Mutating an antibody Fv against a bacterial DUF6883 protein

The target was a bacterial DUF6883 domain-containing protein, or possibly one domain of it. Its binding site combined a helical patch, several strands and the acidic end of the chain.

Target sequence: MKLPNPDNTVVERDKLVSYLLNAAHPDNGGKARFFQGLGFQRDRWETLATALRKLAREAAVMQSLESPHGQKYVIVGEIESPSGRVAMVQTIWIVERGADMPRLVTAYPYEE

Starting antibody Fv: VH: QVQLQQSDAELVKPGASVKISCKASGYTSTRYLIHWVKQKPEQGLEWIGYILPVNGETKYNEKFKGKATLTADKSSSTAYMQLNSLTSEDSAVYFCKMNRPAYWGQGTTLTVSS VL: DIVMTQSQKFMSTSLGNRVSVTCKASQNIGNRLAWFQQKPGQSPKTLIYSASNRKSGVPDRFTGSGSGTDFTLTINNVQSEDLAEYFCQQNFIRSRTFGGGTKLEIK

Computed backbone of the complex, before any changes:
Amino acid sequence: MKLPNPDNTVVERDKLVSYLLNAAHPDNGGKARFFQGLGFQRDRWETLATALRKLAREAAVMQSLESPHGQKYVIVGEIESPSGRVAMVQTIWIVERGADMPRLVTAYPYEE
Amino acid sequence: QVQLQQSDAELVKPGASVKISCKASGYTSTRYLIHWVKQKPEQGLEWIGYILPVNGETKYNEKFKGKATLTADKSSSTAYMQLNSLTSEDSAVYFCKMNRPAYWGQGTTLTVSS
Amino acid sequence: DIVMTQSQKFMSTSLGNRVSVTCKASQNIGNRLAWFQQKPGQSPKTLIYSASNRKSGVPDRFTGSGSGTDFTLTINNVQSEDLAEYFCQQNFIRSRTFGGGTKLEIK
């Protein structure tokens, strides 16, 4: 099963700049340090967006879940950083009720 | 709650092959990685590789390419590691480990003796 | 490969003391560090994941700290059952690597 509308995923700038690449964010749970350690930079957030959208386009959906706000999709796979490092991530996407494009909810390392 | 049950200890001759199993229970999903790790007495731990049972994808430590083959049967929630062309250097305890939640199997002792 | 270094191979302490086991990564791994306890003759047991998160069922006298390259496992109020070897492991990138281990002895 593939993500619906996989070529038209949305990765919001604020999701990356204010959260996933912001080490100072109190609720980020170490996600920023993870992505920055791979070589992704806050001021070049587009490179992480491109990597996450590539994963969403190419990988199969691992799980889909209904929620009050729409359909959620879990996609797991490896991403490659600008420095050539490879790490496995879990990504969560949502197609909100009344929308047709998946939007990134979050991403983090696929390891406890 | 989650348990990884490995197959029993093996005593084998040099040149043989062995297949070690790792069955996950208390968890109904195939949405995890199974890592395999080697430990020789008084030595450190070495990562062998992992398998993603949902699609069978594997990655190996370069040192173990050709030595180890990882497979999985997701219908039985069981991962396997086959070790080929055994020598005394392969005598060790082998562990499987789930990535999330993080749990270790009990270990399988392999003894390669002539 | 990312080299994980535990410079203390052996440590000795007394009941009730505080000990710190250190682990250094050869490059920044964020918080992608786990700590394991291995008692003699047993399989490893995960104590800490993501550098500082205690695994369910692990006593709160075990704490993990650090990020980036320098990590510490602290054992407060050391008990006799803490006689074990302690390993760190990075799970940051595909190729997992382990520290060499630190054996804790209780006087």

Numbering is sequential along each chain. Antibody residues are marked heavy or light, and unmarked residues belong to the target. Every structure and binding outcome here came from computation rather than experiment.

In the starting model, light Phe92 lay against the helical patch at Phe34, Gly37 and Leu38, and heavy Leu33 covered Met88 and Tyr110. Light Arg94 paired with Glu78, while other basic side chains met Glu111 and Glu112. Each trial was compared with the parent sequence, meaning the best design up to that point.

In trial 1, for the variant with heavy L33F and A102L and light K55R and N91Y, predicted affinity fell sharply. In the parent sequence, heavy Ala102, light Lys55 and light Asn91 had all engaged Glu112. Larger side chains may have crowded that chain end, or Met88 and Tyr110, but the variant had no reliable pose to confirm it.

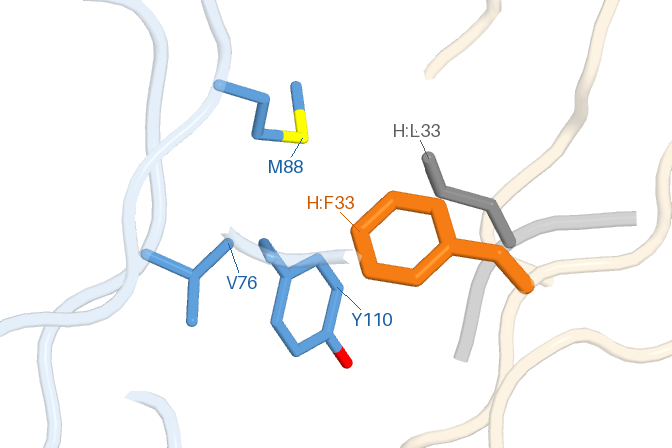
Heavy L33F is overlaid on the parent pose near Val76, Met88 and Tyr110, with the old side chain gray, the new one orange and target residues blue. These views use one predicted model apiece and draw its polar contacts as dashes; the text follows the consensus of the predictions, so the two can differ.

In trial 2, heavy L33M and light F92E yielded a binder predicted to grip the target far less firmly. Its placement was uncertain. Glutamate put a charge where light Phe92 had covered the nonpolar Phe34 and Leu38, a plausible penalty, although the methionine could also have contributed.

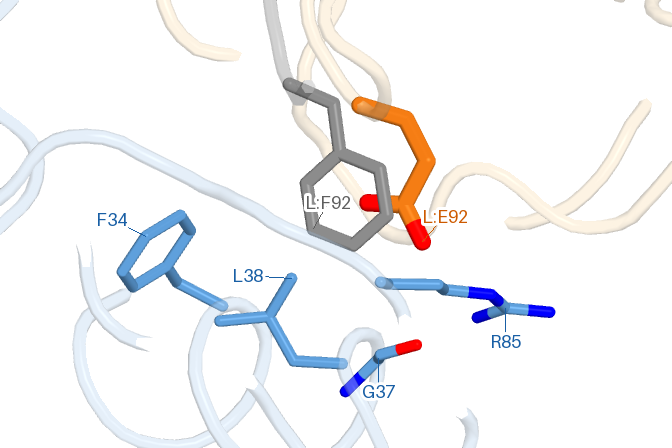
Light F92E is overlaid on the parent pose beside Phe34, Gly37, Leu38 and Arg85.

In trial 3, heavy L33I and Y50W with light Y49L and F92W made the modelled interaction much weaker. Tryptophan lacks the hydroxyl with which heavy Tyr50 probably bonded to Glu78, and it may have been too broad to replace light Phe92. Light Tyr49 had also rested against Glu112. No dependable structure emerged to separate these possibilities.

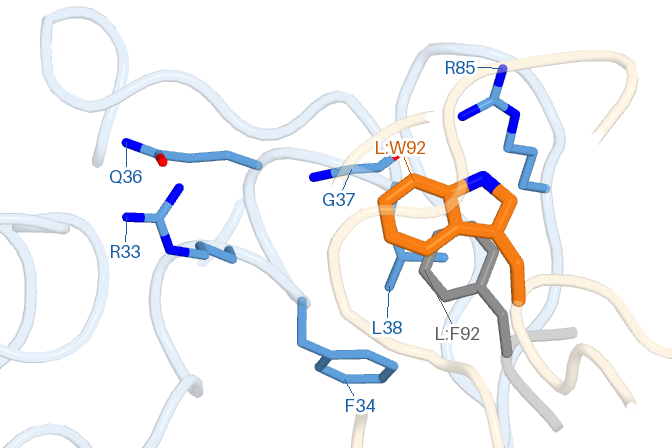
Light F92W is overlaid on the parent pose near Arg33, Phe34, Gly37 and Leu38.

In trial 4, heavy A102Y and light R94N lowered computed affinity greatly. Light Arg94 had formed a salt bridge with Glu78 and a backbone hydrogen bond with Val86. A short, neutral asparagine could not preserve the charge pair, and tyrosine added bulk near Glu112. Either might explain the result, but the new contacts were unresolved.

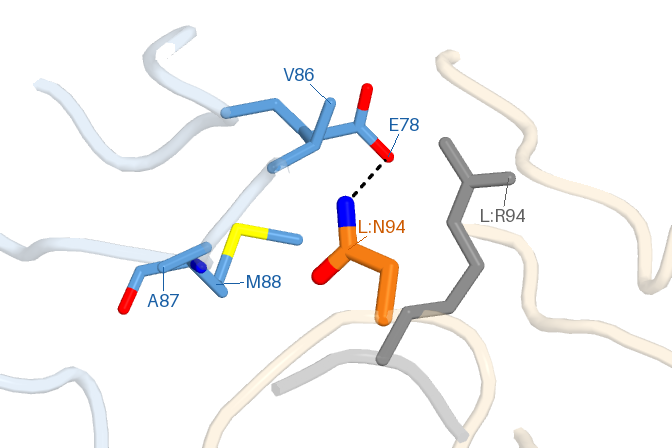
Light R94N is shown with Glu78, Val86, Ala87 and Met88.

In trial 5, with heavy Y32F, N99Y and R100W and light S50K, the binder was expected to bind far less tightly. Heavy Asn99 and Arg100 had hydrogen-bonded to the backbone of Tyr110 and Pro109, respectively. Large rings may have fitted poorly so close to that strand, though the complex could not be modelled with confidence.

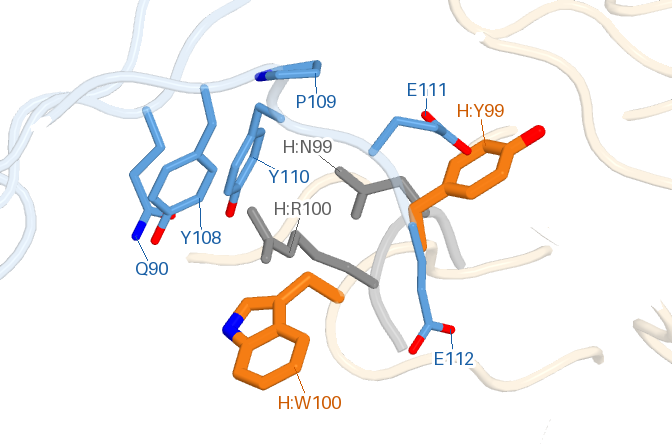
Heavy R100W and N99Y are overlaid on the parent pose near Pro109, Tyr110, Glu111 and Glu112.

In trial 6, heavy N99Y and light Y49G were predicted to weaken binding severely. Tyrosine again replaced the asparagine that had bonded to Tyr110 and Glu112, while glycine removed a ring lying against Glu112. The pose was uncertain, so crowding and lost packing remained only possible causes. The starting design was still the parent sequence.

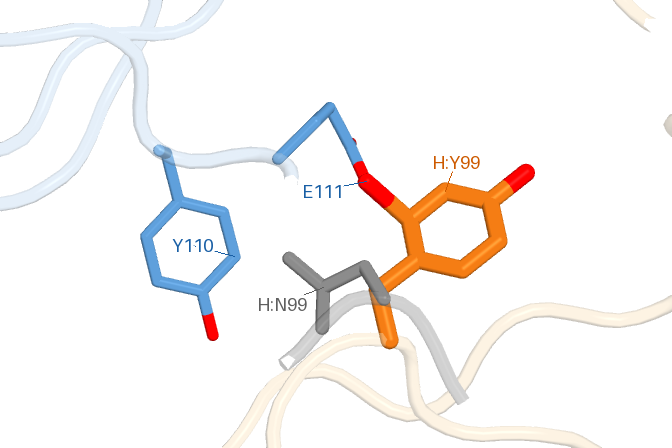
Heavy N99Y is shown with Tyr110 and Glu111.

In trial 7, for the light G30V and N53K variant, predicted affinity rose sharply. Light Gly30 had only grazed Arg33, whereas valine packed against Arg33 and Phe34. Light Lys53 came just within reach of Glu111, where asparagine had made no lasting contact. Added nonpolar coverage and a complementary charge may both have helped. Elsewhere, heavy Asn99 gained a hydrogen bond to Tyr110 and packing against Tyr110 and Glu112. Heavy Arg31 lost its backbone bond to Tyr110, and heavy His35 and Lys97 lost their bonds to Glu111. Both mutations were carried forward.

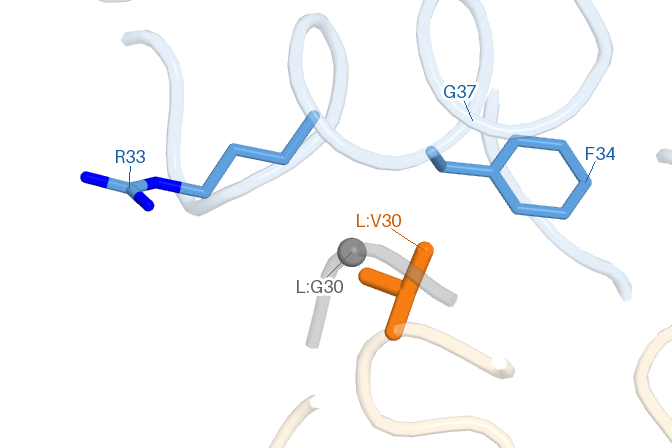
Light G30V is shown with Arg33, Phe34 and Gly37.

In trial 8, light V30D and R94Y yielded a binder expected to hold the target much less firmly than the new parent sequence. No trustworthy pose was found. Aspartate probably suited Phe34 poorly despite the nearby Arg33, and tyrosine could not reproduce the salt bridge to Glu78.

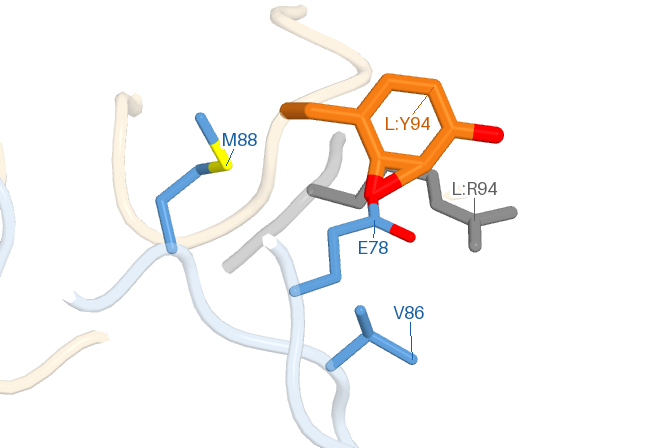
Light R94Y is shown with Glu78, Val86 and Met88.

In trial 9, heavy N99I and R100P made the predicted interaction stronger. Isoleucine kept the asparagine's packing against Tyr110 and Glu112 and hydrogen-bonded to Tyr110 through its backbone, which required no polar side chain. Heavy Arg100 had by then only been resting on Tyr110, and proline did the same. Such similar contacts did not explain the gain, though proline may have stiffened the loop. Both mutations joined the parent sequence.

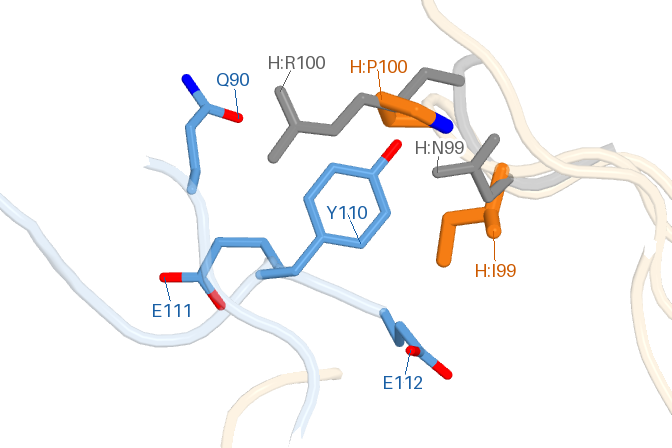
Heavy N99I and R100P are shown with Gln90, Tyr110, Glu111 and Glu112.

In trial 10, light V30A and R94P greatly lowered computed affinity. Alanine offered less surface to Arg33 and Phe34. Proline removed the charge facing Glu78 and, lacking a backbone NH, may also have disrupted the bond to Val86. The variant's own geometry remained uncertain.

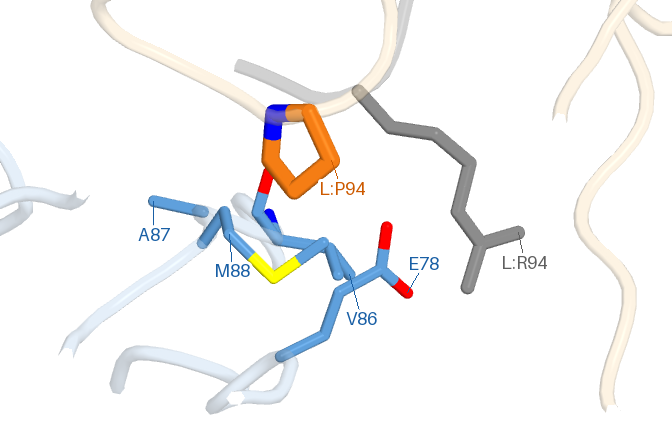
Light R94P is overlaid on the parent pose near Glu78, Val86, Ala87 and Met88.

In trial 11, with heavy P100V and light F92N, the binder was expected to bind much less tightly, and it could not be placed reliably. Light Phe92 had spanned Phe34, Gly37, Leu38 and Arg85, a surface that a small polar asparagine would probably cover poorly. Replacing proline may also have loosened the heavy loop beside Tyr110.

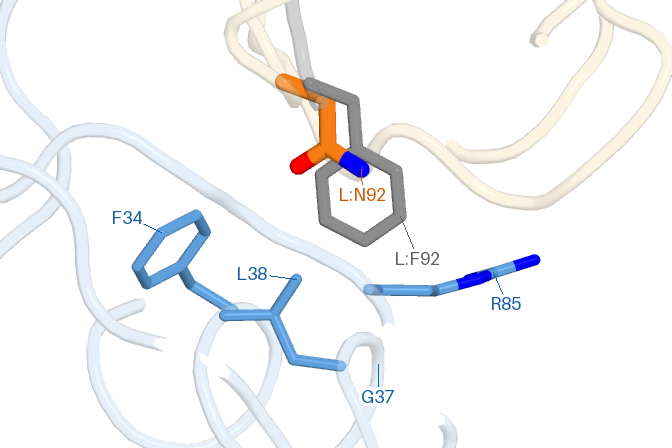
Light F92N is overlaid on the parent pose beside Phe34, Gly37, Leu38 and Arg85.

In trial 12, heavy T30N, R31N, L33V and I34M were predicted to strengthen binding. Heavy Asn31 stayed against Met62 but gave up the arginine's contacts with Gln63, and heavy Val33 covered Met88 and Tyr110 as leucine had. Heavy Asn30 and Met34 made no consistent contact with the target. The contacts gave no clear reason for the improvement, which may have reflected a better-seated loop. All four mutations were kept.

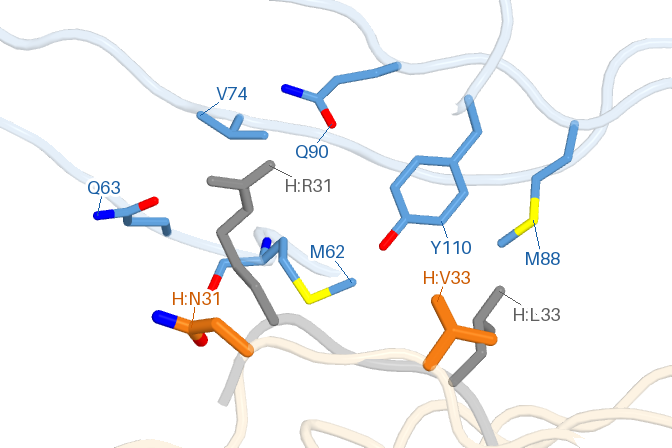
Heavy R31N and L33V are shown with Met62, Gln63, Met88 and Tyr110.

In trial 13, for the heavy P101R and light R32F variant, predicted affinity fell steeply. Light Arg32 had lain along Phe34 and Pro109 while forming a salt bridge with Glu111, and phenylalanine could at best replace the packing. Heavy Pro101 had no steady contact but may have shaped its loop. The model settled on no convincing arrangement.

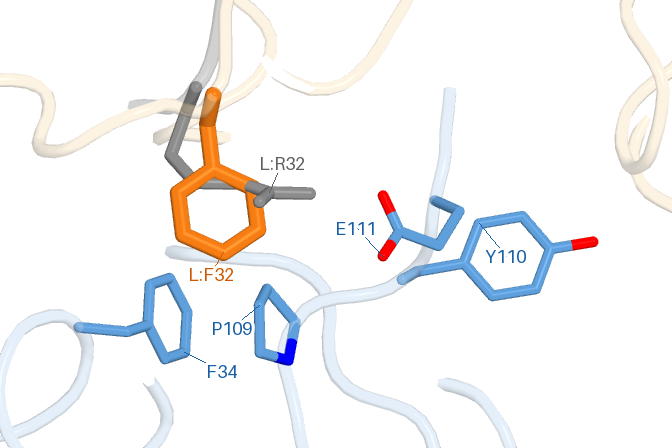
Light R32F is overlaid on the parent pose near Phe34, Pro109, Tyr110 and Glu111.

In trial 14, light V30A, Y49H, F92V and I93T yielded a binder predicted to grip far less firmly. Light Ala30 lost Arg33 and Phe34 and merely brushed Gly37. Light Val92 kept Arg85 and gained a backbone bond to Val86 but left the helical patch. Light Thr93 lost its packing on Arg85, while light His49 still met Glu111. Despite some new contacts elsewhere, light Arg32 let go of Pro109 and Glu111, and light Asn91 lost its bond to Glu112. The smaller side chains seemed to let the light chain slide toward the strand.

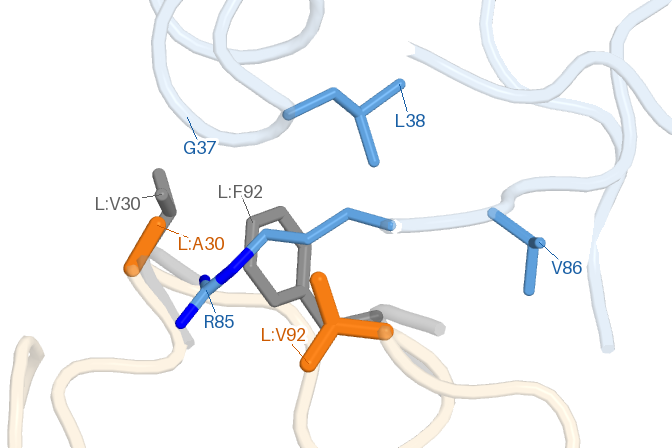
Light F92V and V30A are shown near Gly37, Leu38, Arg85 and Val86, with the parent overlaid on the new pose.

In trial 15, heavy L52I and A102G with light R32E and I93V made the modelled interaction much weaker. Replacing light Arg32 set a negative charge beside its former partner Glu111, making repulsion a likely factor. Light Ile93 had packed against Arg85, whereas the two heavy residues had made little or no contact. No reliable pose was available to check this reading.

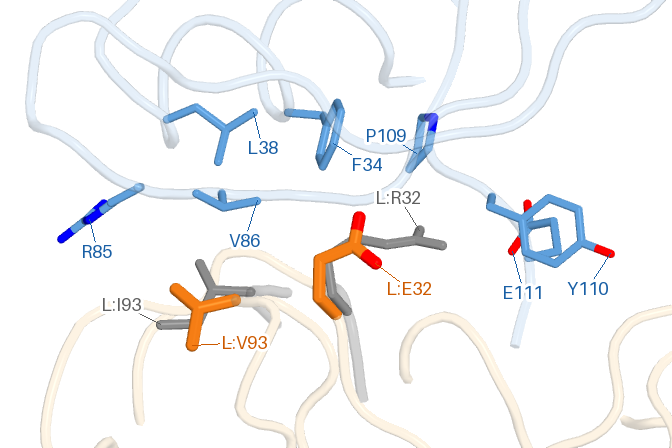
Light R32E and I93V are overlaid on the parent pose near Phe34, Arg85, Pro109 and Glu111.

The best design overall came from trial 12 and was predicted to bind far better than the start, with a confidently modelled interface. It carried heavy T30N, R31N, L33V, I34M, N99I and R100P, together with light G30V and N53K.

Final sequence: VH: QVQLQQSDAELVKPGASVKISCKASGYTSNNYVMHWVKQKPEQGLEWIGYILPVNGETKYNEKFKGKATLTADKSSSTAYMQLNSLTSEDSAVYFCKMIPPAYWGQGTTLTVSS VL: DIVMTQSQKFMSTSLGNRVSVTCKASQNIVNRLAWFQQKPGQSPKTLIYSASKRKSGVPDRFTGSGSGTDFTLTINNVQSEDLAEYFCQQNFIRSRTFGGGTKLEIK

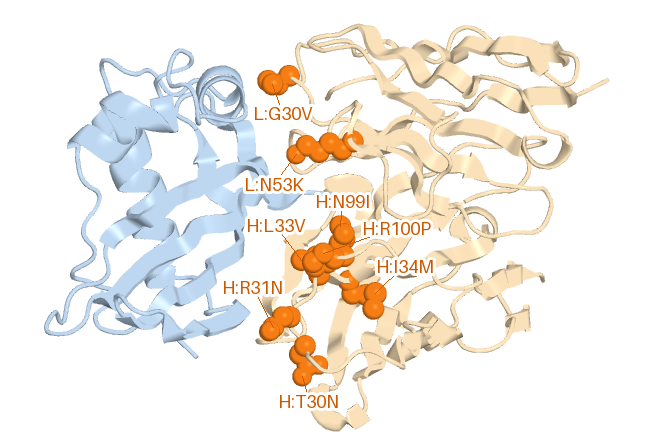
The final complex is shown with the target pale blue, the binder pale orange and side chains that differ from the start as orange spheres.

Because mutations always came in groups, the preference at any one position remained an inference. On the helical patch around Phe34, the predictions favored nonpolar coverage by light Val30 and Phe92. Around Met88 and Tyr110, they favored the compact nonpolar heavy Val33, Ile99 and Pro100. At the acidic sites, they favored positive partners: light Arg94 for Glu78, light Arg32 and Lys53 for Glu111, and light Arg96 for Glu112. They disfavored combinations that replaced light Phe92, Arg32 or Arg94, shrank or charged light Val30, or put bulky side chains at heavy position 102 or aromatic rings at heavy positions 33, 99 and 100.